The target is a caspase recruitment domain from Popillia japonica: MDIKQVLTLRNLHSNIVHQCNFQMLLPHLMEHCVFSREDYPLCHKNGIHLGDEILFVLPTKGPQAFNHFVRALEETKQQNIADHIMKTLNEF

The starting nanobody, numbered sequentially along its chain: QVQLVETGGGLVQPGGSLRLSCTASGFTFSSYWMTWYRQAPGKQRELVAVINSSGGSTNYTDSVRGRFTISRDNTKNMVYLQMNSLKPEDTAVYYCNVLRGDSWGQGTQVTVSS

Predicted starting complex, target first:
Amino acid sequence: MDIKQVLTLRNLHSNIVHQCNFQMLLPHLMEHCVFSREDYPLCHKNGIHLGDEILFVLPTKGPQAFNHFVRALEETKQQNIADHIMKTLNEF
Amino acid sequence: QVQLVETGGGLVQPGGSLRLSCTASGFTFSSYWMTWYRQAPGKQRELVAVINSSGGSTNYTDSVRGRFTISRDNTKNMVYLQMNSLKPEDTAVYYCNVLRGDSWGQGTQVTVSS
């Protein structure tokens, strides 16, 4: 994942963790092959702990991981969060 | 001012090992996640490894998982990358980075060649 994308998610970490429904995101992230069987332990996490863990591992999930995360937000009707992330990235 | 100084690169044969070090200053080191990035000639920088502020959690890209180990010493303001079972495709300039800004050191060259 590109450093500006990583920094965007880090700068917004608290906002994303507290506002985002990660339980709704997780199936979409798995469908887009961002997560694999090695990431199965994430399914045992809930709430803020799930959000913290997803945002920690996401940078290592390849060059398209950021785009898949934003798309998952859009697919799960979390467009306001997706828009905030993209606005912050574009301000870099 | 953030300063990052990478050391420990060199020439090594395939299957060999190297340990990279990064000395960090100009910020509260123990408050931030640290990363290693690498850049091969003609390619974009890619993330290799991440470590949280305490050192309790680490993660890696699939290409290096099981071969590379990131660690940190918060008392010395240092982050490390232990690289084992090196392959020619690991040849790159390696950079540490702090996840607070877009500041880079000069990096350290790693060359894996027979």

All structures and outcomes here were predicted by computer, and none was tested by experiment.

## Trial 1: G101→L

The first replacement was G101→L in CDR3, where glycine only grazed the target's L7. The variant ranked far lower than the starting design and had no reliable binding pose. Leucine may have been too long for the space beside L7.

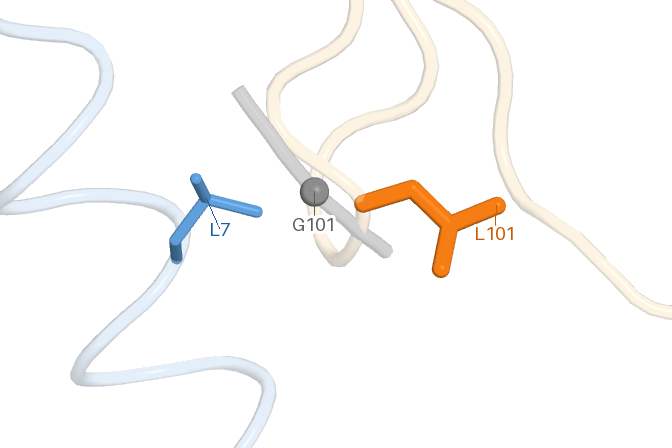
G101→L near target L7, overlaid on the earlier pose, with the old side chain gray, the new one orange and target residues blue. These views use one predicted model apiece and draw its polar contacts as dashes; the text follows the consensus of the predictions, so the two can differ.

## Trial 2: S57→F and R100→T

In CDR2, S57 rested against the target's F56, while R100 in CDR3 brushed target L7. Together, S57→F and R100→T were computed to be strongly unfavorable. The complex could not be modelled with confidence, and neither replacement could be blamed separately.

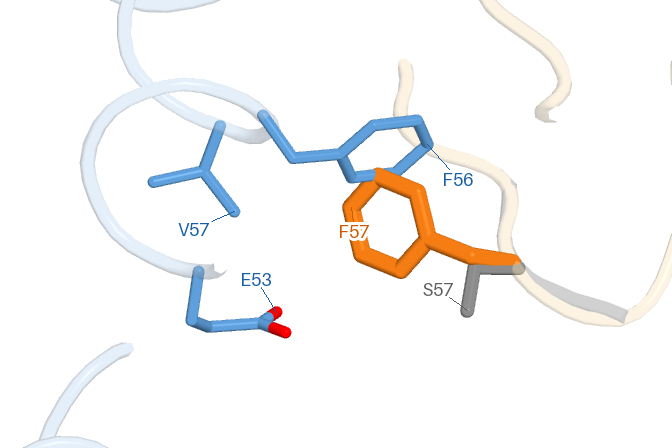
S57→F overlaid on the earlier pose, beside target E53, F56 and V57.

## Trial 3: S57→D and R100→N

The same neighbors of target F56 and L7 were changed by S57→D and R100→N. This pair ranked much lower, with an uncertain pose. Adding a negative charge while removing a positive one may have suited the surface poorly.

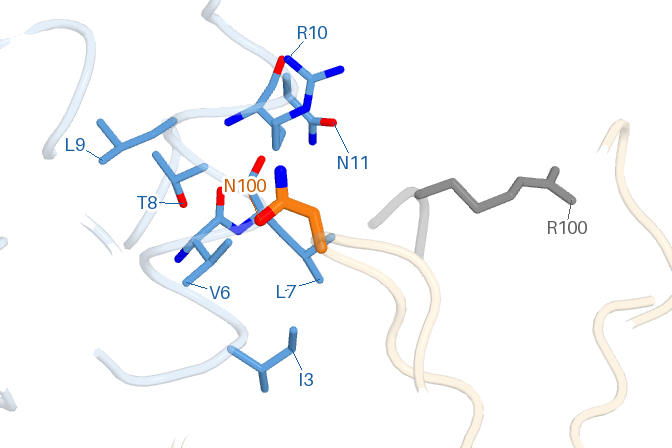
R100→N overlaid on the earlier pose, near target I3, L7 and R10.

## Trial 4: Y32→S and D102→R

Y32→S altered a CDR1 residue with no consistent target contact, and D102→R reversed a CDR3 charge at the fringe of target I3, K4 and L7. The result was very unfavorable in the prediction, and no dependable pose emerged. Arginine might have repelled K4, although losing the tyrosine could also have disturbed CDR1.

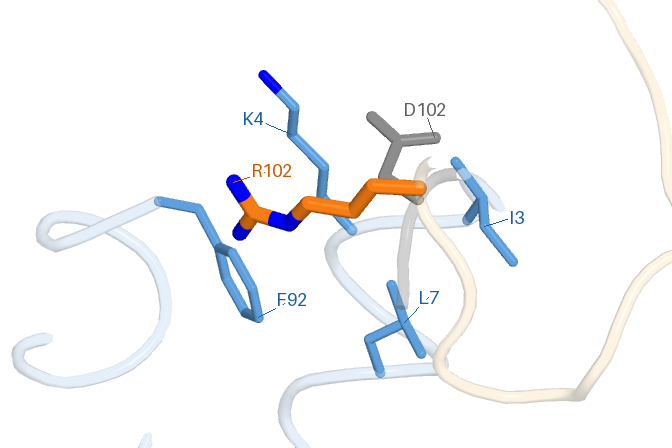
D102→R overlaid on the earlier pose, with target I3, K4, L7 and F92.

## Trial 5: S57→D

Here S57→D was made alone, at the serine lying against target F56. It ranked far lower and left the binder's placement uncertain. Aspartate was therefore enough to account for trial 3, probably because it brought negative charge close to the target's E53.

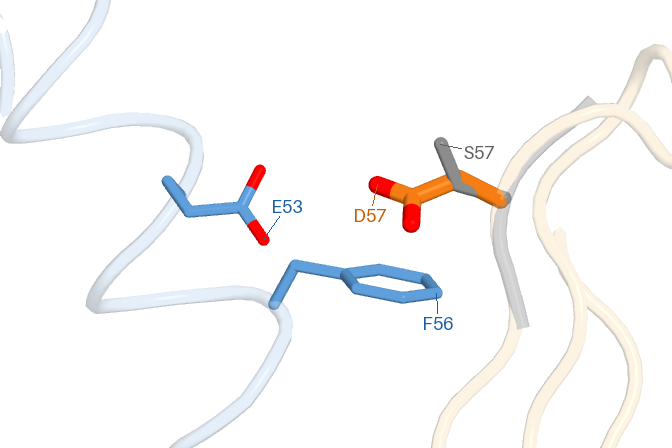
S57→D overlaid on the earlier pose, next to target E53 and F56.

## Trial 6: I51→V and L99→P

I51→V shortened a CDR2 residue that skimmed target F56, and L99→P replaced a CDR3 contact with target V6 and R10. The ranking fell sharply, and the model gave no trustworthy pose. Proline restricts the backbone and may have distorted CDR3, but its effect was not isolated.

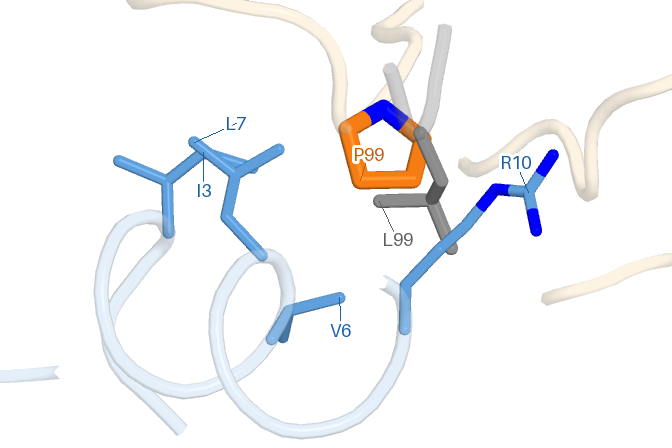
L99→P among target I3, V6, L7 and R10.

## Trial 7: W33→K

W33 in CDR1 lay against the target's R10, H13 and F56. The replacement W33→K was computed to be highly unfavorable, with no convincing complex. A broad aromatic ring can span several side chains, whereas lysine probably covered less surface and put like charge near R10.

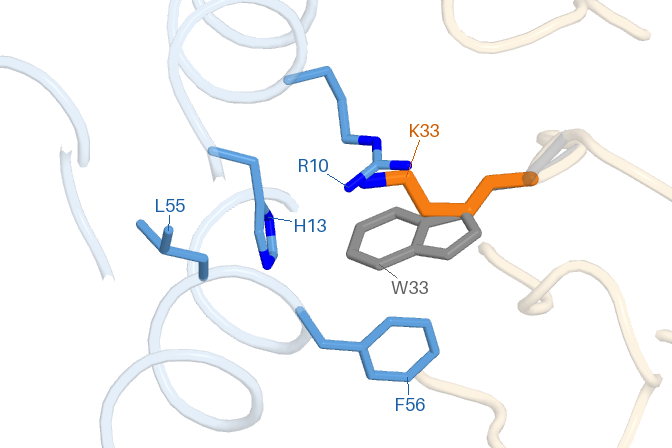
W33→K overlaid on the earlier pose, facing target R10, H13, L55 and F56.

## Trial 8: N97→Q

At the base of CDR3, N97→Q lengthened a side chain that scarcely reached target I3. The variant ranked higher and became the current lead. Glutamine now sat against I3, suggesting that its extra methylene closed a gap while preserving the neutral amide.

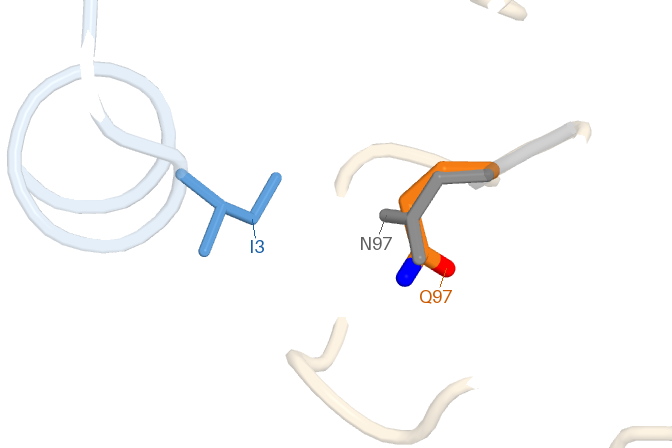
N97→Q beside target I3.

## Trial 9: R100→K and G101→V

R100→K and G101→V changed adjacent CDR3 residues, both in marginal contact with target L7. The pair was computed to be favorable and joined Q97 in the current lead. Both still only grazed L7, but the binder's D102 gained contact with target K4. Valine, shorter than the leucine of trial 1, may have steadied the loop without crowding it, though the credit could not be divided.

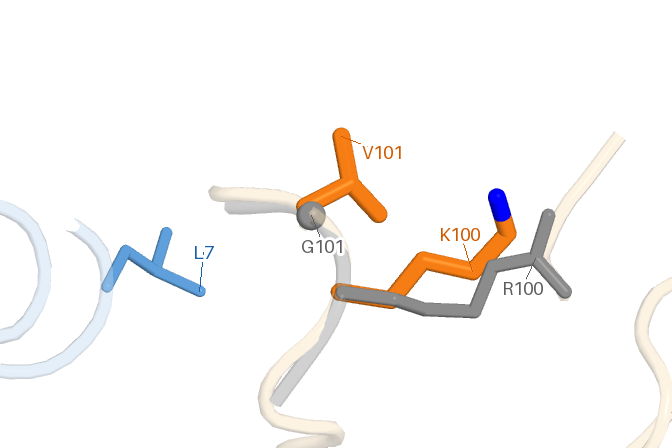
R100→K and G101→V near target L7.

## Trial 10: S57→R and N59→T

In CDR2, S57 touched target F56, and N59 touched target F56, V57 and T60. With S57→R and N59→T, the ranking was essentially unchanged, so the current lead stayed.

R57 kept the F56 contact and formed salt bridges with target D52 and E53, while T59 no longer reached T60. The binder's D62 paired with target K61, and its T61 traded packing against target T60 for a hydrogen bond to that residue's backbone. Binder W33 lost target H13, and L99 lost target L7. Gains and losses may have cancelled.

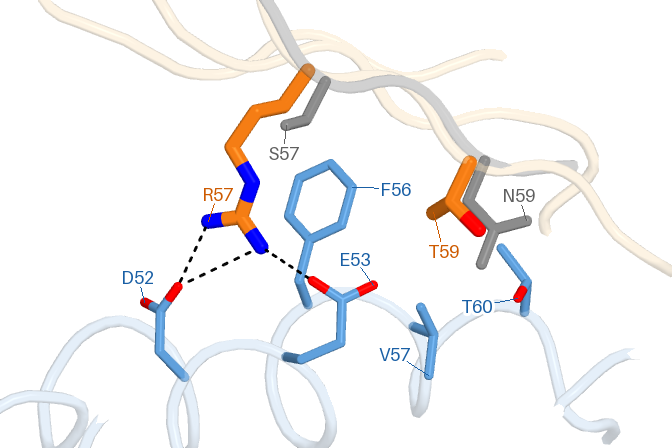
S57→R and N59→T with target D52, E53, F56, V57 and T60.

## Trial 11: S57→R and L99→V

S57→R, beside target F56, was next combined with L99→V, where the current lead's leucine met target V6 and L7. This design ranked higher, and both replacements were carried forward.

R57 formed a salt bridge with target E53 and retained F56. V99 contacted target V6 and R10, and the binder's framework Y37 gained a hydrogen bond to the backbone of target I3. The smaller valine may have let this helix settle more snugly.

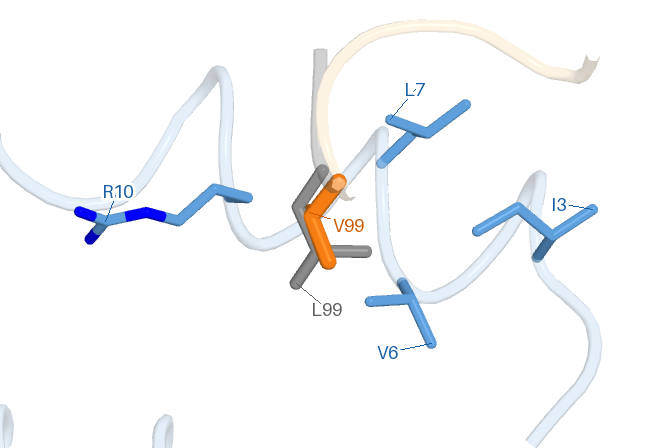
L99→V against target I3, V6, L7 and R10.

## Trial 12: V50→Y and I51→L

V50→Y and I51→L were made in CDR2, where V50 pressed on target F56 and I51 skimmed it. The combination was computed to be strongly unfavorable.

Y50 hydrogen-bonded to the F56 backbone and touched target F56, P59 and T60, and R57 added a salt bridge with target D52. However, L51 had no lasting contact, and binder W33, L47 and N52 lost target H13, T60 and F56, respectively. The large ring may have made its contacts by displacing its neighbors.

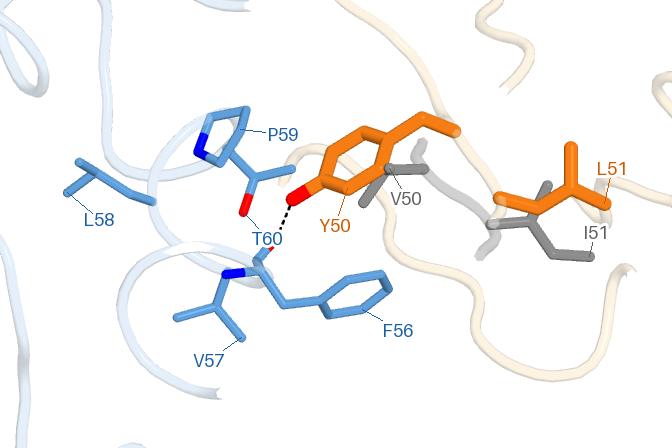
V50→Y and I51→L beside target F56 through T60.

## Trial 13: N52→I and K100→P

N52→I replaced a CDR2 contact with target F56, and K100→P changed a residue at the edge of target L7. The variant ranked far below the current lead and could not be placed reliably. Either a branched side chain crowding F56 or a proline bending CDR3 could have been responsible.

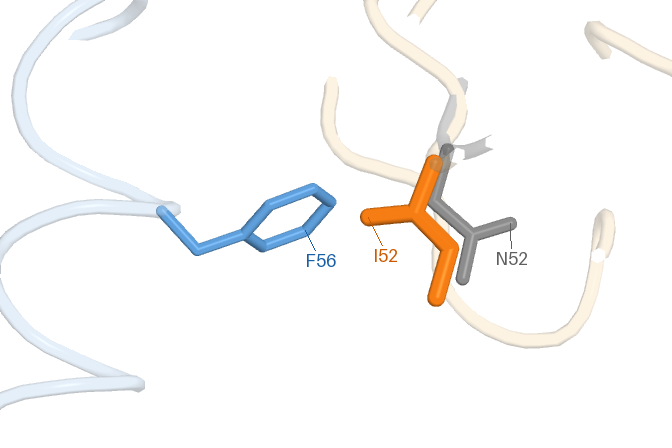
N52→I next to target F56.

## Trial 14: V50→M and T58→L

V50→M lengthened a CDR2 side chain resting on target F56, and T58→L altered one that just brushed it. The pair ranked lower.

M50 reached target P59 as well as F56, while L58 remained peripheral. Binder R57 gained a salt bridge with target D52, and N59 a hydrogen bond to the target's V57 backbone, but binder T61 lost target T60. Extra bulk at position 50 may again have shifted the fit, although T58→L could have contributed.

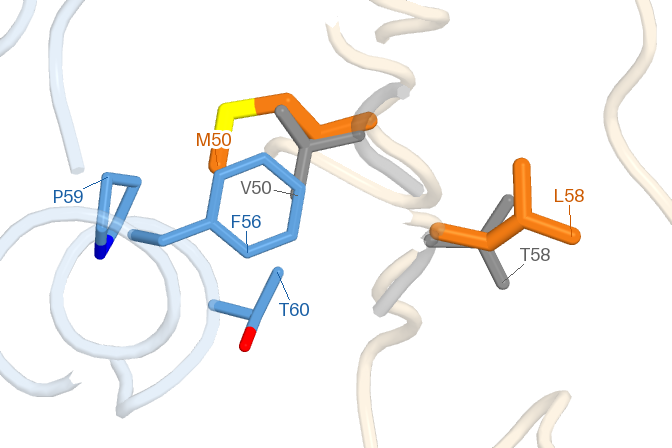
V50→M and T58→L near target F56, P59 and T60.

## Trial 15: R57→S

R57→S reverted the arginine that paired with target E53 and leaned on F56. The variant ranked about level with the current lead, which kept R57. Serine preserved the F56 contact without the salt bridge. That bridge evidently added little, pointing to L99→V as the main source of the gain in trial 11.

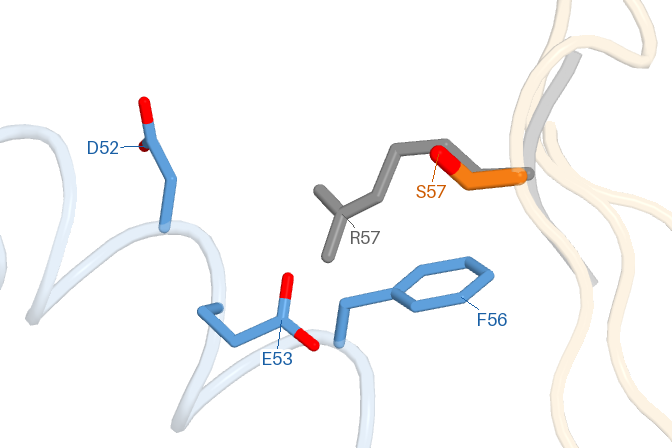
R57→S with target D52, E53 and F56.

## Trial 16: I51→L

I51→L was made by itself, at a residue in faint contact with target F56. It was computed to be roughly neutral and was not adopted. Leucine touched F56 just as lightly, making V50→Y the likely cause of the drop in trial 12.

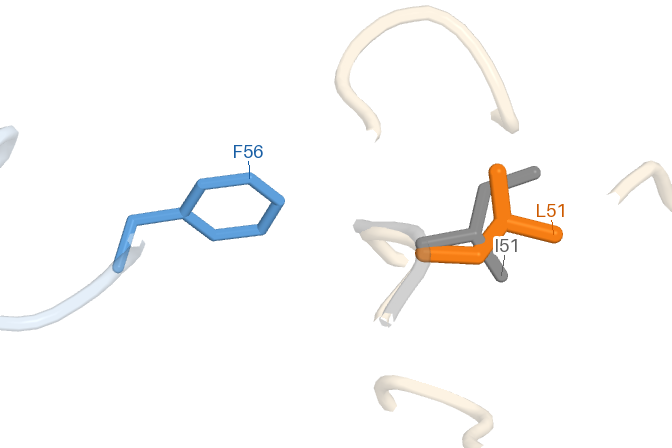
I51→L near target F56.

## Trial 17: V50→D and D102→N

V50→D put a charge at the contact with target F56, while D102→N removed one beside target I3 and K4. Their ranking was much lower, with no credible pose. Burying a carboxylate against an aromatic ring is usually costly, and attraction to K4 may also have been lost.

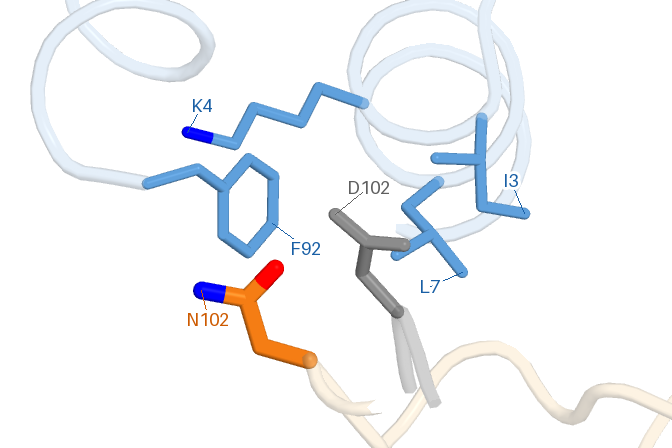
D102→N with target I3, K4, L7 and F92.

## Trial 18: V50→F and Q97→K

V50→F and Q97→K changed the contacts with target F56 and I3, respectively. The prediction was very unfavorable, and the binding arrangement was uncertain. Phenylalanine may have crowded the site as tyrosine seemed to, and lysine may have suited the nonpolar I3 poorly.

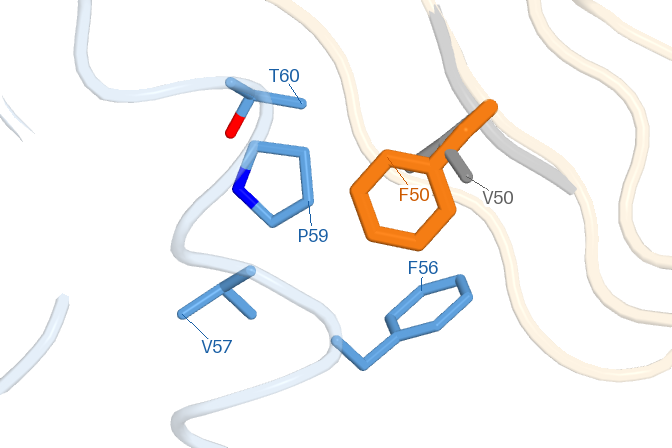
V50→F overlaid on the earlier pose, facing target F56, V57, P59 and T60.

## Trial 19: N59→V and Q97→D

N59→V replaced an amide touching target F56, V57 and T60, and Q97→D shortened and charged the side chain against target I3. This variant ranked far lower and yielded no secure pose. Charge beside I3 was again a plausible cause, but the two effects were not separated.

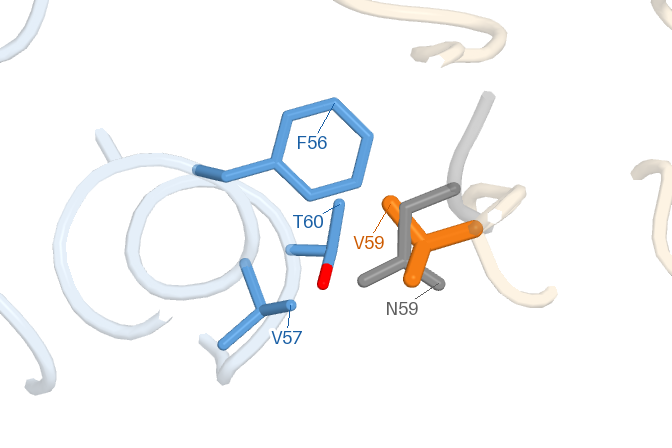
N59→V beside target F56, V57 and T60.

## The resulting design

The best design came from trial 11 and carried S57→R, N97→Q, L99→V, R100→K and G101→V. It ranked far higher than the start, and its interface was predicted with confidence.

Its sequence was: QVQLVETGGGLVQPGGSLRLSCTASGFTFSSYWMTWYRQAPGKQRELVAVINSSGGRTNYTDSVRGRFTISRDNTKNMVYLQMNSLKPEDTAVYYCQVVKVDSWGQGTQVTVSS

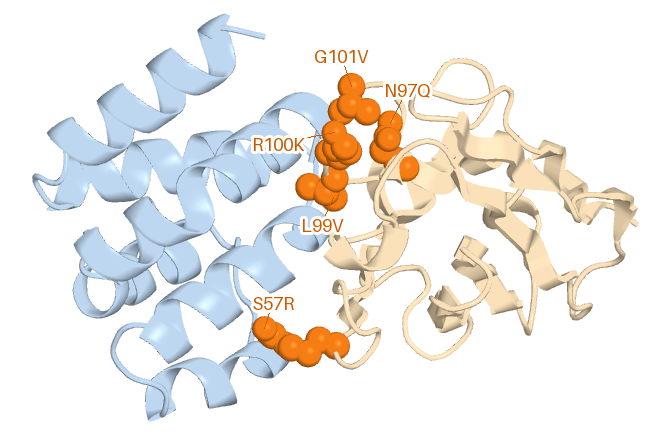
The whole final complex, with the target pale blue, the binder pale orange and side chains that differ from the start as orange spheres.

## What the predictions favor

Two largely nonpolar target patches carried the modelled interface. Around target F56, the predictions favored aromatic W33, which also covered target R10 and H13, together with compact, nonpolar V50 and the amides N52 and N59. Framework L47 extended this patch to target P59 and T60. Binder position 57 accepted serine or arginine about equally.

On the target's first helix, they favored neutral Q97 alongside Y37 and W104 at target I3, small hydrophobic V99 at target V6 and R10, and acidic D102 near target K4. K100 and V101 were favorable as a pair. Retained contacts such as Y37, L47 and W104 were never varied, so their importance was inferred from the structure alone.

The clearest replacements to avoid were lysine at binder position 33, aspartate at 57 and leucine at 101. Evidence from paired replacements also argued against bulk or charge at 50, charge at 97, loss of the acid at 102 and proline at 99 or 100. Overall, the predictions favored modest adjustments of fit in CDR3 that preserved the packing around target F56.